# Designing a nanobody against a BON domain-containing protein

Target, a BON domain-containing protein: MFPLTPWAYPAERYYYGWWGQPVTIEPTDGEIKSRIVDQLRGNPHTKDSDIKVDVKQHVVILGGEVPSWVAKRAAGDDAWDTEGVVDVSNQLQIRQDA

Starting nanobody, numbered sequentially along the chain: QVQLQESGGGLVQAGGSLRLSCAVSGSGFSDLNVDWYRQAPGKQRELVASLYHSGRTNYADSVKGRFTITRDNAKNTVYLQMNSLKPEDTAVYYCHAELVYYYDFDDDNHYWGQGTQVTVSS

Folding the sequences together gives this model.
Amino acid sequence: MFPLTPWAYPAERYYYGWWGQPVTIEPTDGEIKSRIVDQLRGNPHTKDSDIKVDVKQHVVILGGEVPSWVAKRAAGDDAWDTEGVVDVSNQLQIRQDA
Amino acid sequence: QVQLQESGGGLVQAGGSLRLSCAVSGSGFSDLNVDWYRQAPGKQRELVASLYHSGRTNYADSVKGRFTITRDNAKNTVYLQMNSLKPEDTAVYYCHAELVYYYDFDDDNHYWGQGTQVTVSS
Repeated sequence: MFPLTPWAYPAERYYYGWWGQPVTIEPTDGEIKSRIVDQLRGNPHTKDSDIKVDVKQHVVILGGEVPSWVAKRAAGDDAWDTEGVVDVSNQLQIRQDA
Repeated sequence: QVQLQESGGGLVQAGGSLRLSCAVSGSGFSDLNVDWYRQAPGKQRELVASLYHSGRTNYADSVKGRFTITRDNAKNTVYLQMNSLKPEDTAVYYCHAELVYYYDFDDDNHYWGQGTQVTVSS
């Protein structure tokens, strides 16, 4: 059962340094917020809406107003799709005014 | 931080026009809702016009058709064009801004200018 490895492969693949690190660092609340904002700016369902975004301990809080349920769901989906998010509190109100 | 500086106020005769400017300092200008408020002596401060980051606008009934709020993204400035001015428009006009995307629910998120006097003589 002895492996026939004539020599050890390069340590760089299993030893990380300042670059090539194999471990992904968890995003901060600020990084999560920025990623969600980028998604909302690019999403045709949400880009024209008054959406406020906050992130606390990896929980996303969405507030403000959207014109439709489709927009509210799109904003929530963008938040949930963001790496590091552990929960989403979607408090968006659907605008009913004239 | 966001800082607001109003300009363009002054004395004008009834029927005249003025354009107020609100210069916004700092990054994130396009992520702000910007409003104009006014306060006449002895009265409560009232909303005059709103410009949402989306471009949507809203106006108080007393100014509809006479006032227009616009923005210039190249200059980071919001304007209030005031036409057909009446003595009732005499007030201190305040620029106000609110963050949208980078909102912090534990913070104030609201920014005010110092105000500019508009006086309309008959």

None of these binders has been made or tested, so all structures and binding effects are computed predictions.

## Step 1: Val100 to His

Relative to the starting design, our first baseline, Val100 to His worsens predicted binding. Val100, in the binder's CDR3 loop, rests against target Asp50. The histidine variant has no reliable pose, so we can only infer that a larger, polar ring fits poorly in the space valine fills.

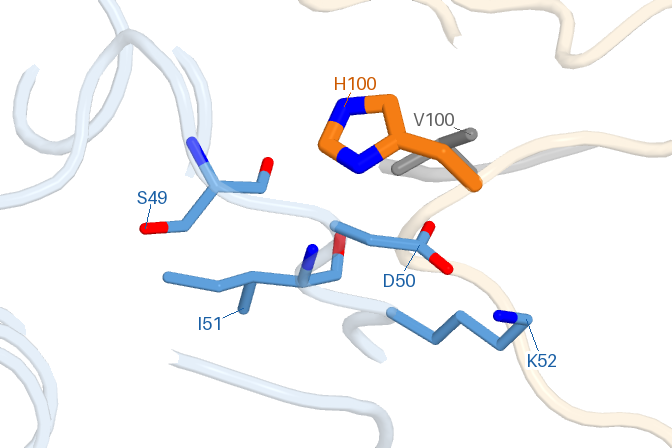
Val100 to His, overlaid on the baseline pose near target Ser49, Asp50, Ile51 and Lys52, with the old side chain gray, the new one orange and target residues blue. Each close-up shows one of several predicted models, with close polar atoms joined by dashes; the discussion ignores those that don't recur across predictions.

## Step 2: Asp31 to Ile

Following Asp31 to Ile, the complex shows weaker predicted binding. Asp31, in CDR1, forms a salt bridge with Arg41 on the target's helix. Isoleucine has no charge to offer the arginine, which may be why the variant cannot be placed with confidence.

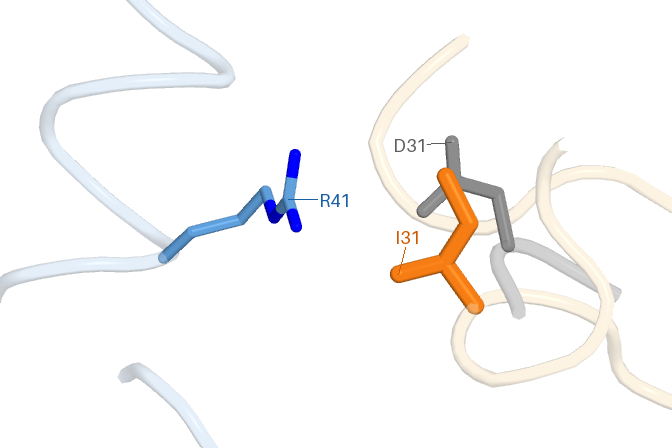
Asp31 to Ile, beside target Arg41.

## Step 3: Tyr103 to Leu

The Tyr103 to Leu variant is predicted to bind worse. This CDR3 tyrosine packs against target Lys52, while its backbone hydrogen-bonds to target Lys33 and to the backbone of Val53. Leucine could in principle keep the backbone bonds, yet no dependable pose emerges, suggesting that the side chain matters too.

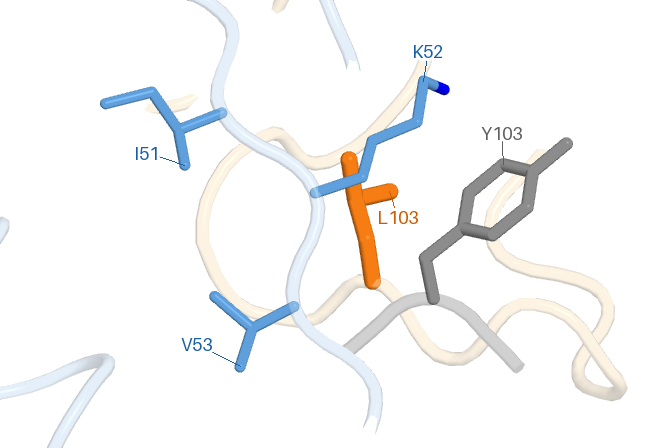
Tyr103 to Leu, near target Ile51, Lys52 and Val53.

## Step 4: Tyr102 to Ile

Tyr102 to Ile seems to hurt predicted binding. The CDR3 tyrosine lies against Lys33 and Val37 of the target's helix. The variant's placement is uncertain, but a short, branched side chain plausibly covers that surface less well than a broad ring.

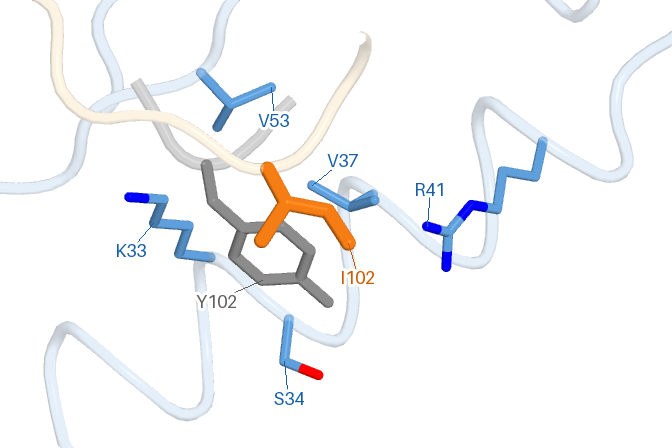
Tyr102 to Ile, near target Lys33, Ser34, Val37, Arg41 and Val53.

## Step 5: Asp31 to Arg

Applied to the baseline, Asp31 to Arg disfavors predicted binding and leaves the pose unresolved. It removes the salt bridge and would put a positive charge near target Arg41. Both substitutions at binder position 31 give up the negative charge, so that loss is the simplest shared explanation.

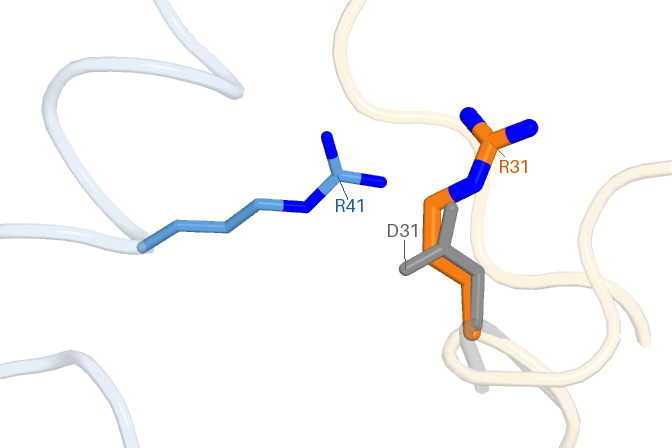
Asp31 to Arg, overlaid on the baseline pose beside target Arg41.

## Step 6: Asn33 to Leu

With Asn33 to Leu, predicted binding deteriorates. Asn33, in CDR1, hydrogen-bonds to Asp50 in a target loop, which leucine's side chain cannot do. Without a trustworthy pose, we cannot tell whether the missing bond or leucine's shape is responsible. After this step the baseline is still the starting design.

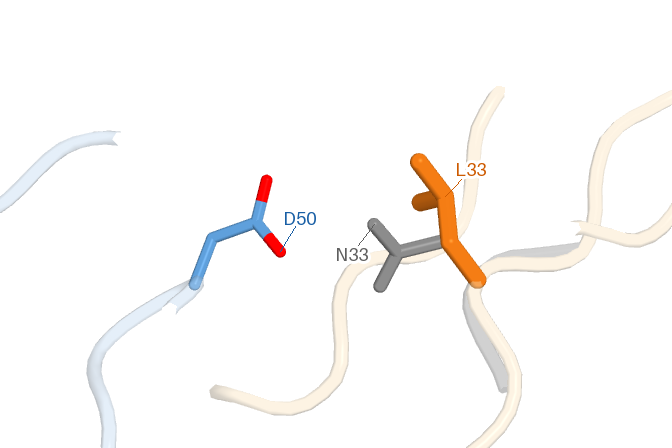
Asn33 to Leu, overlaid on the baseline pose beside target Asp50.

## Step 7: Tyr52 to Lys

Following Tyr52 to Lys, the complex shows improved predicted binding. The CDR2 tyrosine only grazes target Asp50, whereas the lysine forms a salt bridge with it. Trading a marginal contact for a complementary charge probably explains the gain. This variant becomes the baseline. Note that the binder and the target now each have a Lys52.

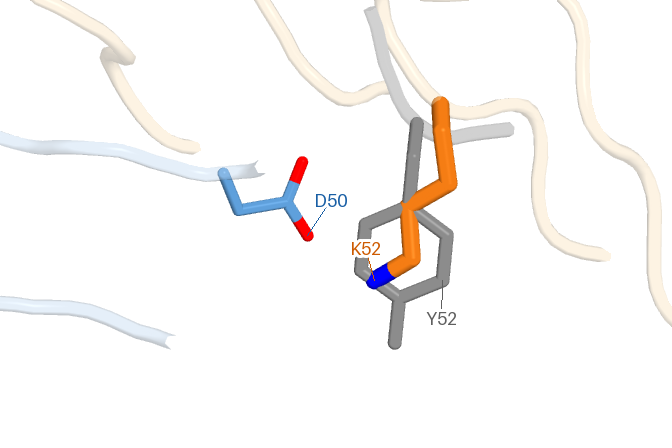
Tyr52 to Lys, beside target Asp50.

## Step 8: Tyr103 to Trp

The Tyr103 to Trp variant is predicted to bind far worse, with no convincing pose. Tryptophan is aromatic too, but its double ring may not fit where tyrosine lies against Lys52 on the target's strand. Taken with leucine, this suggests a need for a particular shape, beyond being hydrophobic or aromatic.

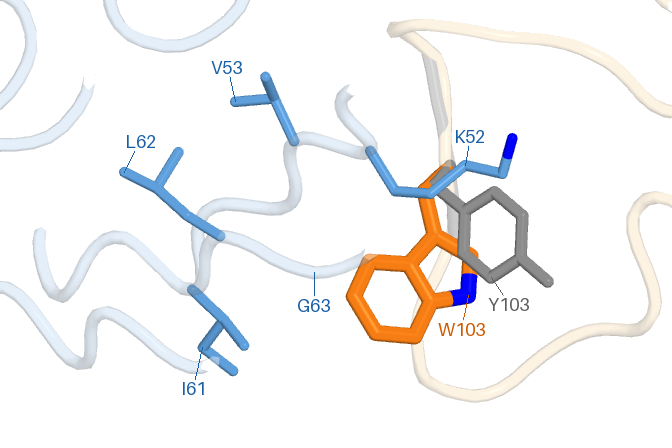
Tyr103 to Trp, near target Lys52, Val53, Ile61, Leu62 and Gly63.

## Step 9: His53 to Arg

His53 to Arg appears to hurt predicted binding severely. His53, in CDR2, hydrogen-bonds to the backbone of target Ser49. Arginine might seem suited to a loop containing Asp48 and Asp50, but the variant finds no clear placement. Its long side chain may be unable to reproduce histidine's close-range bond.

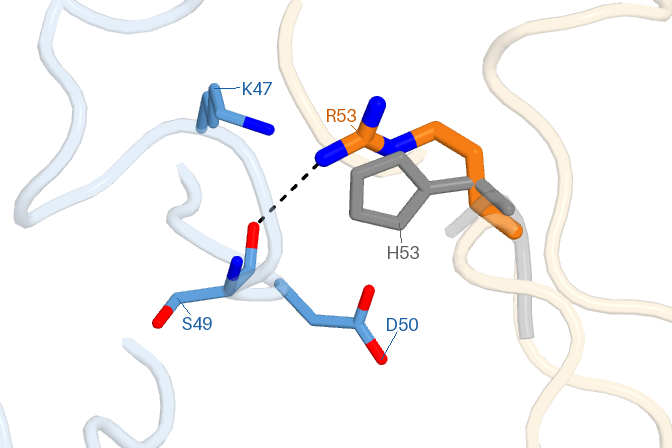
His53 to Arg, near target Lys47, Ser49 and Asp50.

## Step 10: Tyr103 to Glu

On this baseline, Tyr103 to Glu strongly disfavors predicted binding. Glutamate could in principle pair with target Lys52, but no reliable pose supports such a bridge. A complementary charge apparently cannot replace the fit of the tyrosine ring.

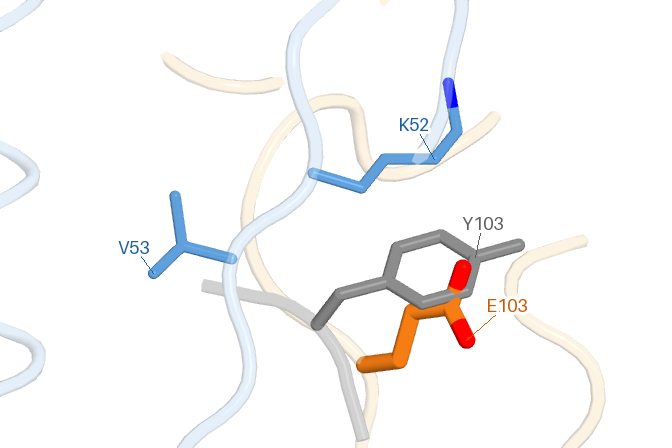
Tyr103 to Glu, overlaid on the baseline pose near target Lys52 and Val53.

## Step 11: Tyr101 to Trp

Relative to the baseline, Tyr101 to Trp improves predicted binding. The CDR3 tyrosine packs against target Val37 and Arg41, and its backbone pairs with those of target Ile51 and Val53. Tryptophan keeps all of this and also packs against target Leu40, Lys47 and Ile51, although binder Val100 loses its contact with target Asp50.

The larger ring probably fills more of the partly hydrophobic space between the target's helix and the following loop. Trp101 joins Lys52 in the binder's new baseline.

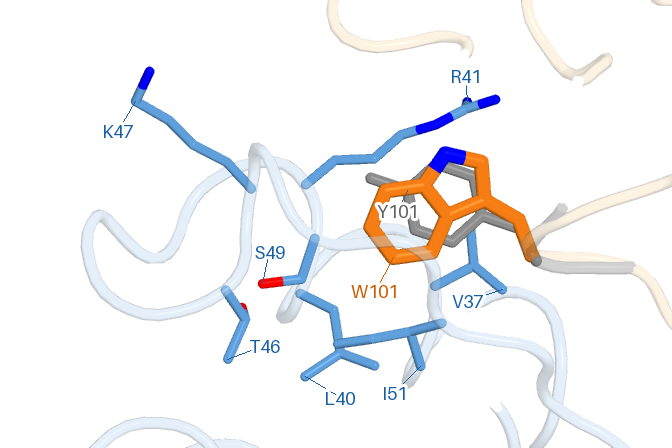
Tyr101 to Trp, among target Val37, Leu40, Arg41, Thr46, Lys47, Ser49 and Ile51.

## Step 12: Tyr102 to Thr

After Tyr102 to Thr, the complex shows greatly impaired predicted binding. The packing against target Lys33 and Val37 disappears, and the threonine's backbone instead hydrogen-bonds to target Gln91, outside the original site. This suggests that the binder has shifted. Like isoleucine, threonine may be too small to do the ring's job against the helix.

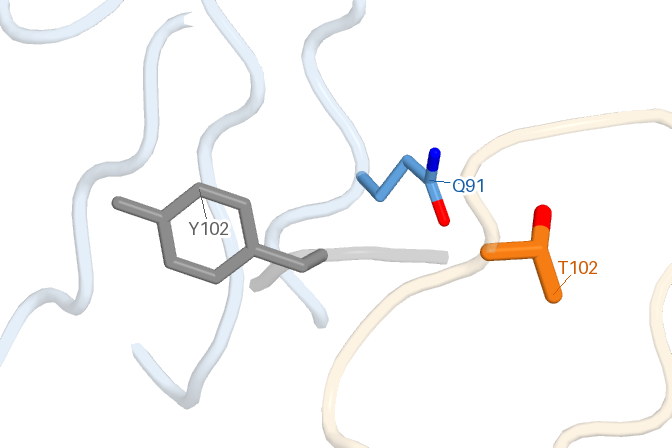
Tyr102 to Thr, with the old binder overlaid on the new pose near target Gln91.

## Step 13: Lys52 to Arg

The binder's Lys52 to Arg variant is predicted to bind about as well as the baseline. Arginine keeps the salt bridge to target Asp50. Nearby, binder Val100 regains its packing on Asp50, and binder Glu98 no longer sits close to that like charge, but these shifts bring no clear gain. Either positive side chain seems to serve, and the baseline keeps lysine.

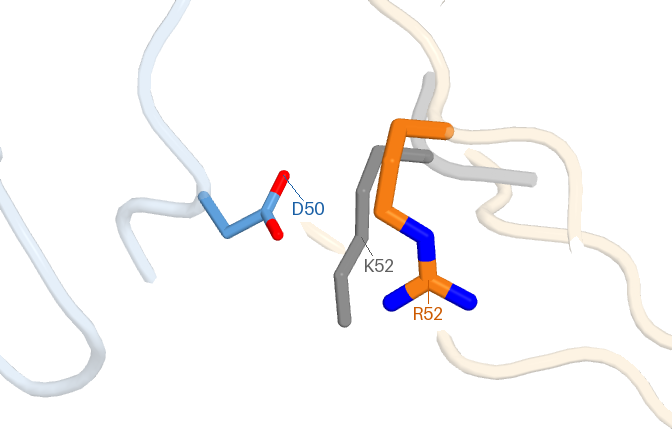
Binder Lys52 to Arg, beside target Asp50.

## Step 14: Asp104 to Ala

Asp104 to Ala looks very damaging to predicted binding. This CDR3 aspartate forms a salt bridge with target Lys56 while lying near the like-charged target Asp54. Alanine removes both interactions and makes no lasting contact of its own.

Other contacts change too. Binder Tyr103 and Phe105 lose their backbone bonds to target Lys33 and Asp54, respectively, and Glu98 stops packing on target Lys52. New contacts from binder His53, Leu99 and Tyr103 do not compensate. The salt bridge seems to outweigh the nearby repulsion, perhaps by holding CDR3 in position.

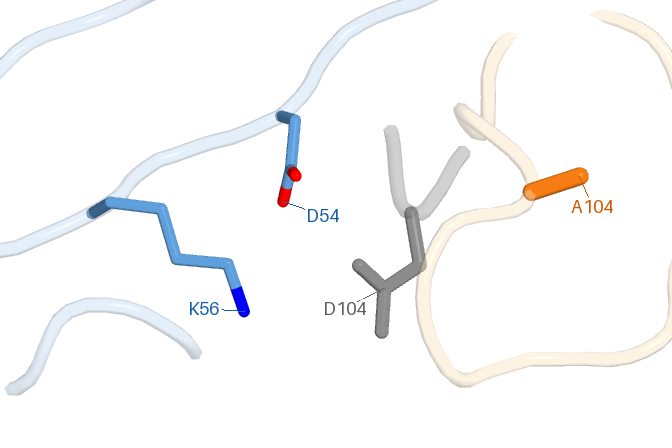
Asp104 to Ala, near target Asp54 and Lys56.

## Step 15: Asn33 to Ile

Applied to the baseline, Asn33 to Ile favors predicted binding. Isoleucine packs against target Asp50 where asparagine made a hydrogen bond. Binder His53 gives up its bond to target Ser49 and bonds to Asp50 through both backbone and side chain, while the backbone of binder Ser30 gains a bond to target Arg41. Binder Lys52 loses its salt bridge to Asp50, and binder Glu98 is no longer close to that like charge.

The benefit may come from this rearrangement as a whole. Leucine fared worse in step 6, so hydrophobicity alone is an unlikely explanation. Isoleucine's branching near the backbone may fit better, or the substitutions adopted since may have changed the setting. Ile33 is carried into the new baseline.

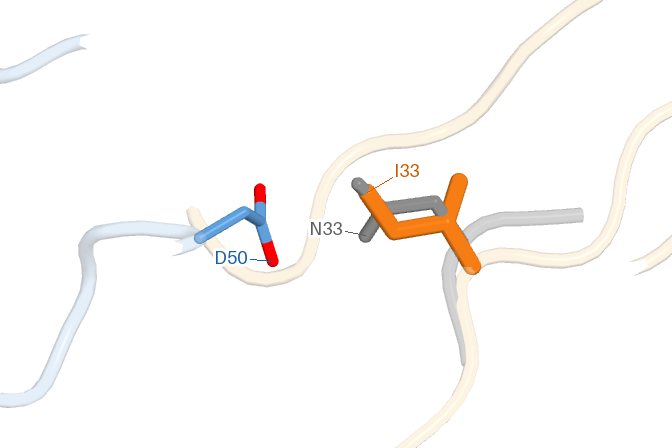
Asn33 to Ile, beside target Asp50.

## Step 16: Glu98 to Met

With Glu98 to Met, predicted binding deteriorates sharply. Glu98, in CDR3, forms a salt bridge with target Lys52. Methionine has a similar length but no charge, and the variant's pose is uncertain, so the ion pair is probably what matters.

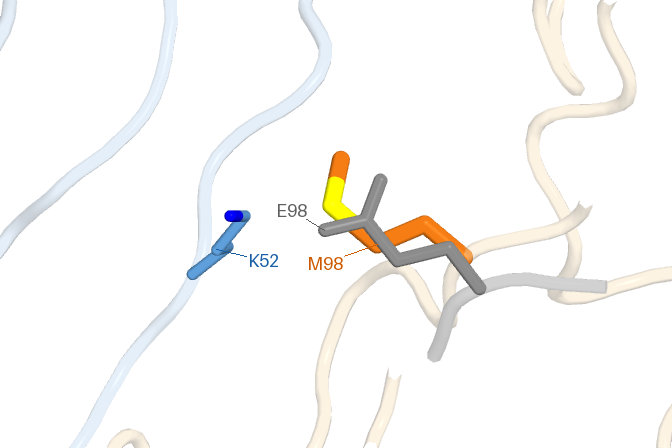
Glu98 to Met, beside target Lys52.

## Step 17: Ser54 to Pro

Following Ser54 to Pro, the complex shows much weaker predicted binding and no settled pose. Ser54, in CDR2, packs against target Asp48, and their backbones share a hydrogen bond. Proline lacks an amide hydrogen and restricts backbone geometry, either of which could disrupt this contact.

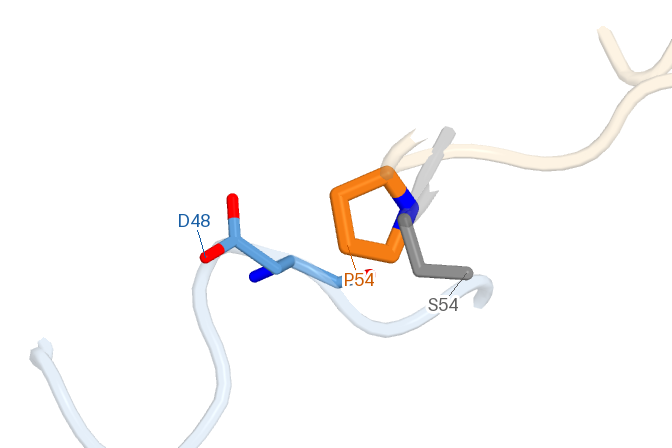
Ser54 to Pro, overlaid on the baseline pose beside target Asp48.

## Step 18: Tyr103 to Glu

The Tyr103 to Glu variant, now made on a baseline with Trp101 and Ile33, is again predicted to bind far worse. The tyrosine still packs on target Lys52 and makes backbone bonds to target Lys33 and Val53, while the variant again lacks a credible pose. Gains elsewhere do not appear to make this ring dispensable.

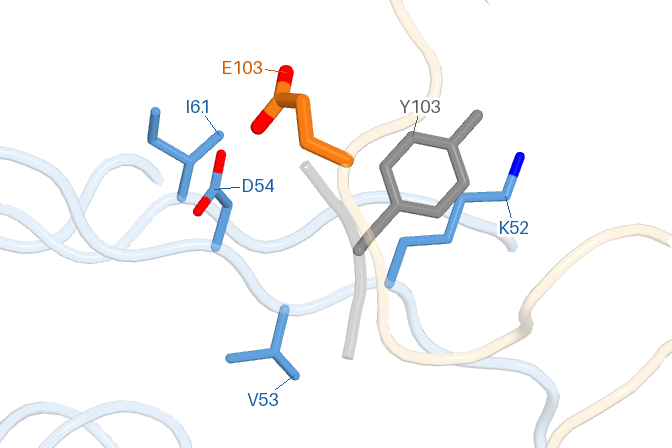
Tyr103 to Glu, overlaid on the baseline pose near target Lys52, Val53, Asp54 and Ile61.

## The resulting design

The best design comes from step 15 and carries Tyr52 to Lys, Tyr101 to Trp and Asn33 to Ile. It is predicted to bind far better than the starting nanobody, and its modelled interface is moderately confident.

Its sequence is: QVQLQESGGGLVQAGGSLRLSCAVSGSGFSDLIVDWYRQAPGKQRELVASLKHSGRTNYADSVKGRFTITRDNAKNTVYLQMNSLKPEDTAVYYCHAELVWYYDFDDDNHYWGQGTQVTVSS

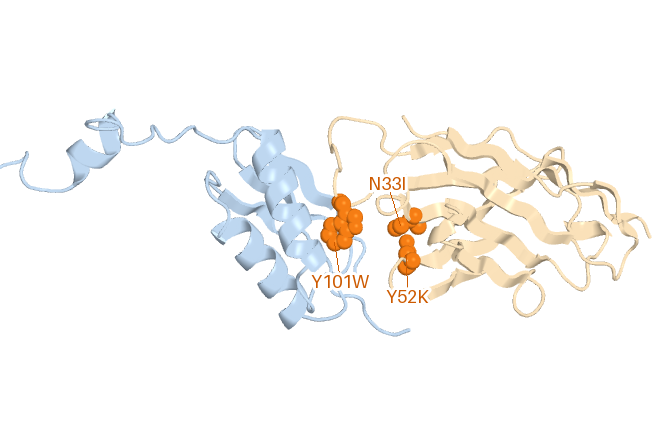
The whole final complex, with the target pale blue, the binder pale orange and the side chains that differ from the start as orange spheres.

## What this target wants from a binder

The predictions favor a CDR3 that pairs its backbone with the target's at Ile51 and Val53 and presents three aromatic side chains. Binder Trp101 fills the space by target Val37, Leu40, Arg41 and Ile51, Tyr102 covers the helix, and Tyr103 lies against target Lys52. Binder Phe105 also packs on target Asp54 and Ile61, though its contribution is untested.

Around this core, the predictions favor acidic binder residues facing the target's positive charges: Asp31 for Arg41, Glu98 for Lys52 and Asp104 for Lys56. Along the target's Asp48 to Asp50 loop, they favor binder Ile33, His53, Ser54 and Val100. Lysine or arginine suits binder position 52 before Ile33 is introduced, although the lysine's salt bridge is absent from the final model.

The substitutions to avoid, by these predictions, are those that remove the paired acidic charges, shrink Tyr102, replace Tyr103, enlarge His53 or Val100, or put proline at binder position 54. Extra bulk is favored at position 101 but not at 103, so each side chain has to be judged against the patch of target it faces.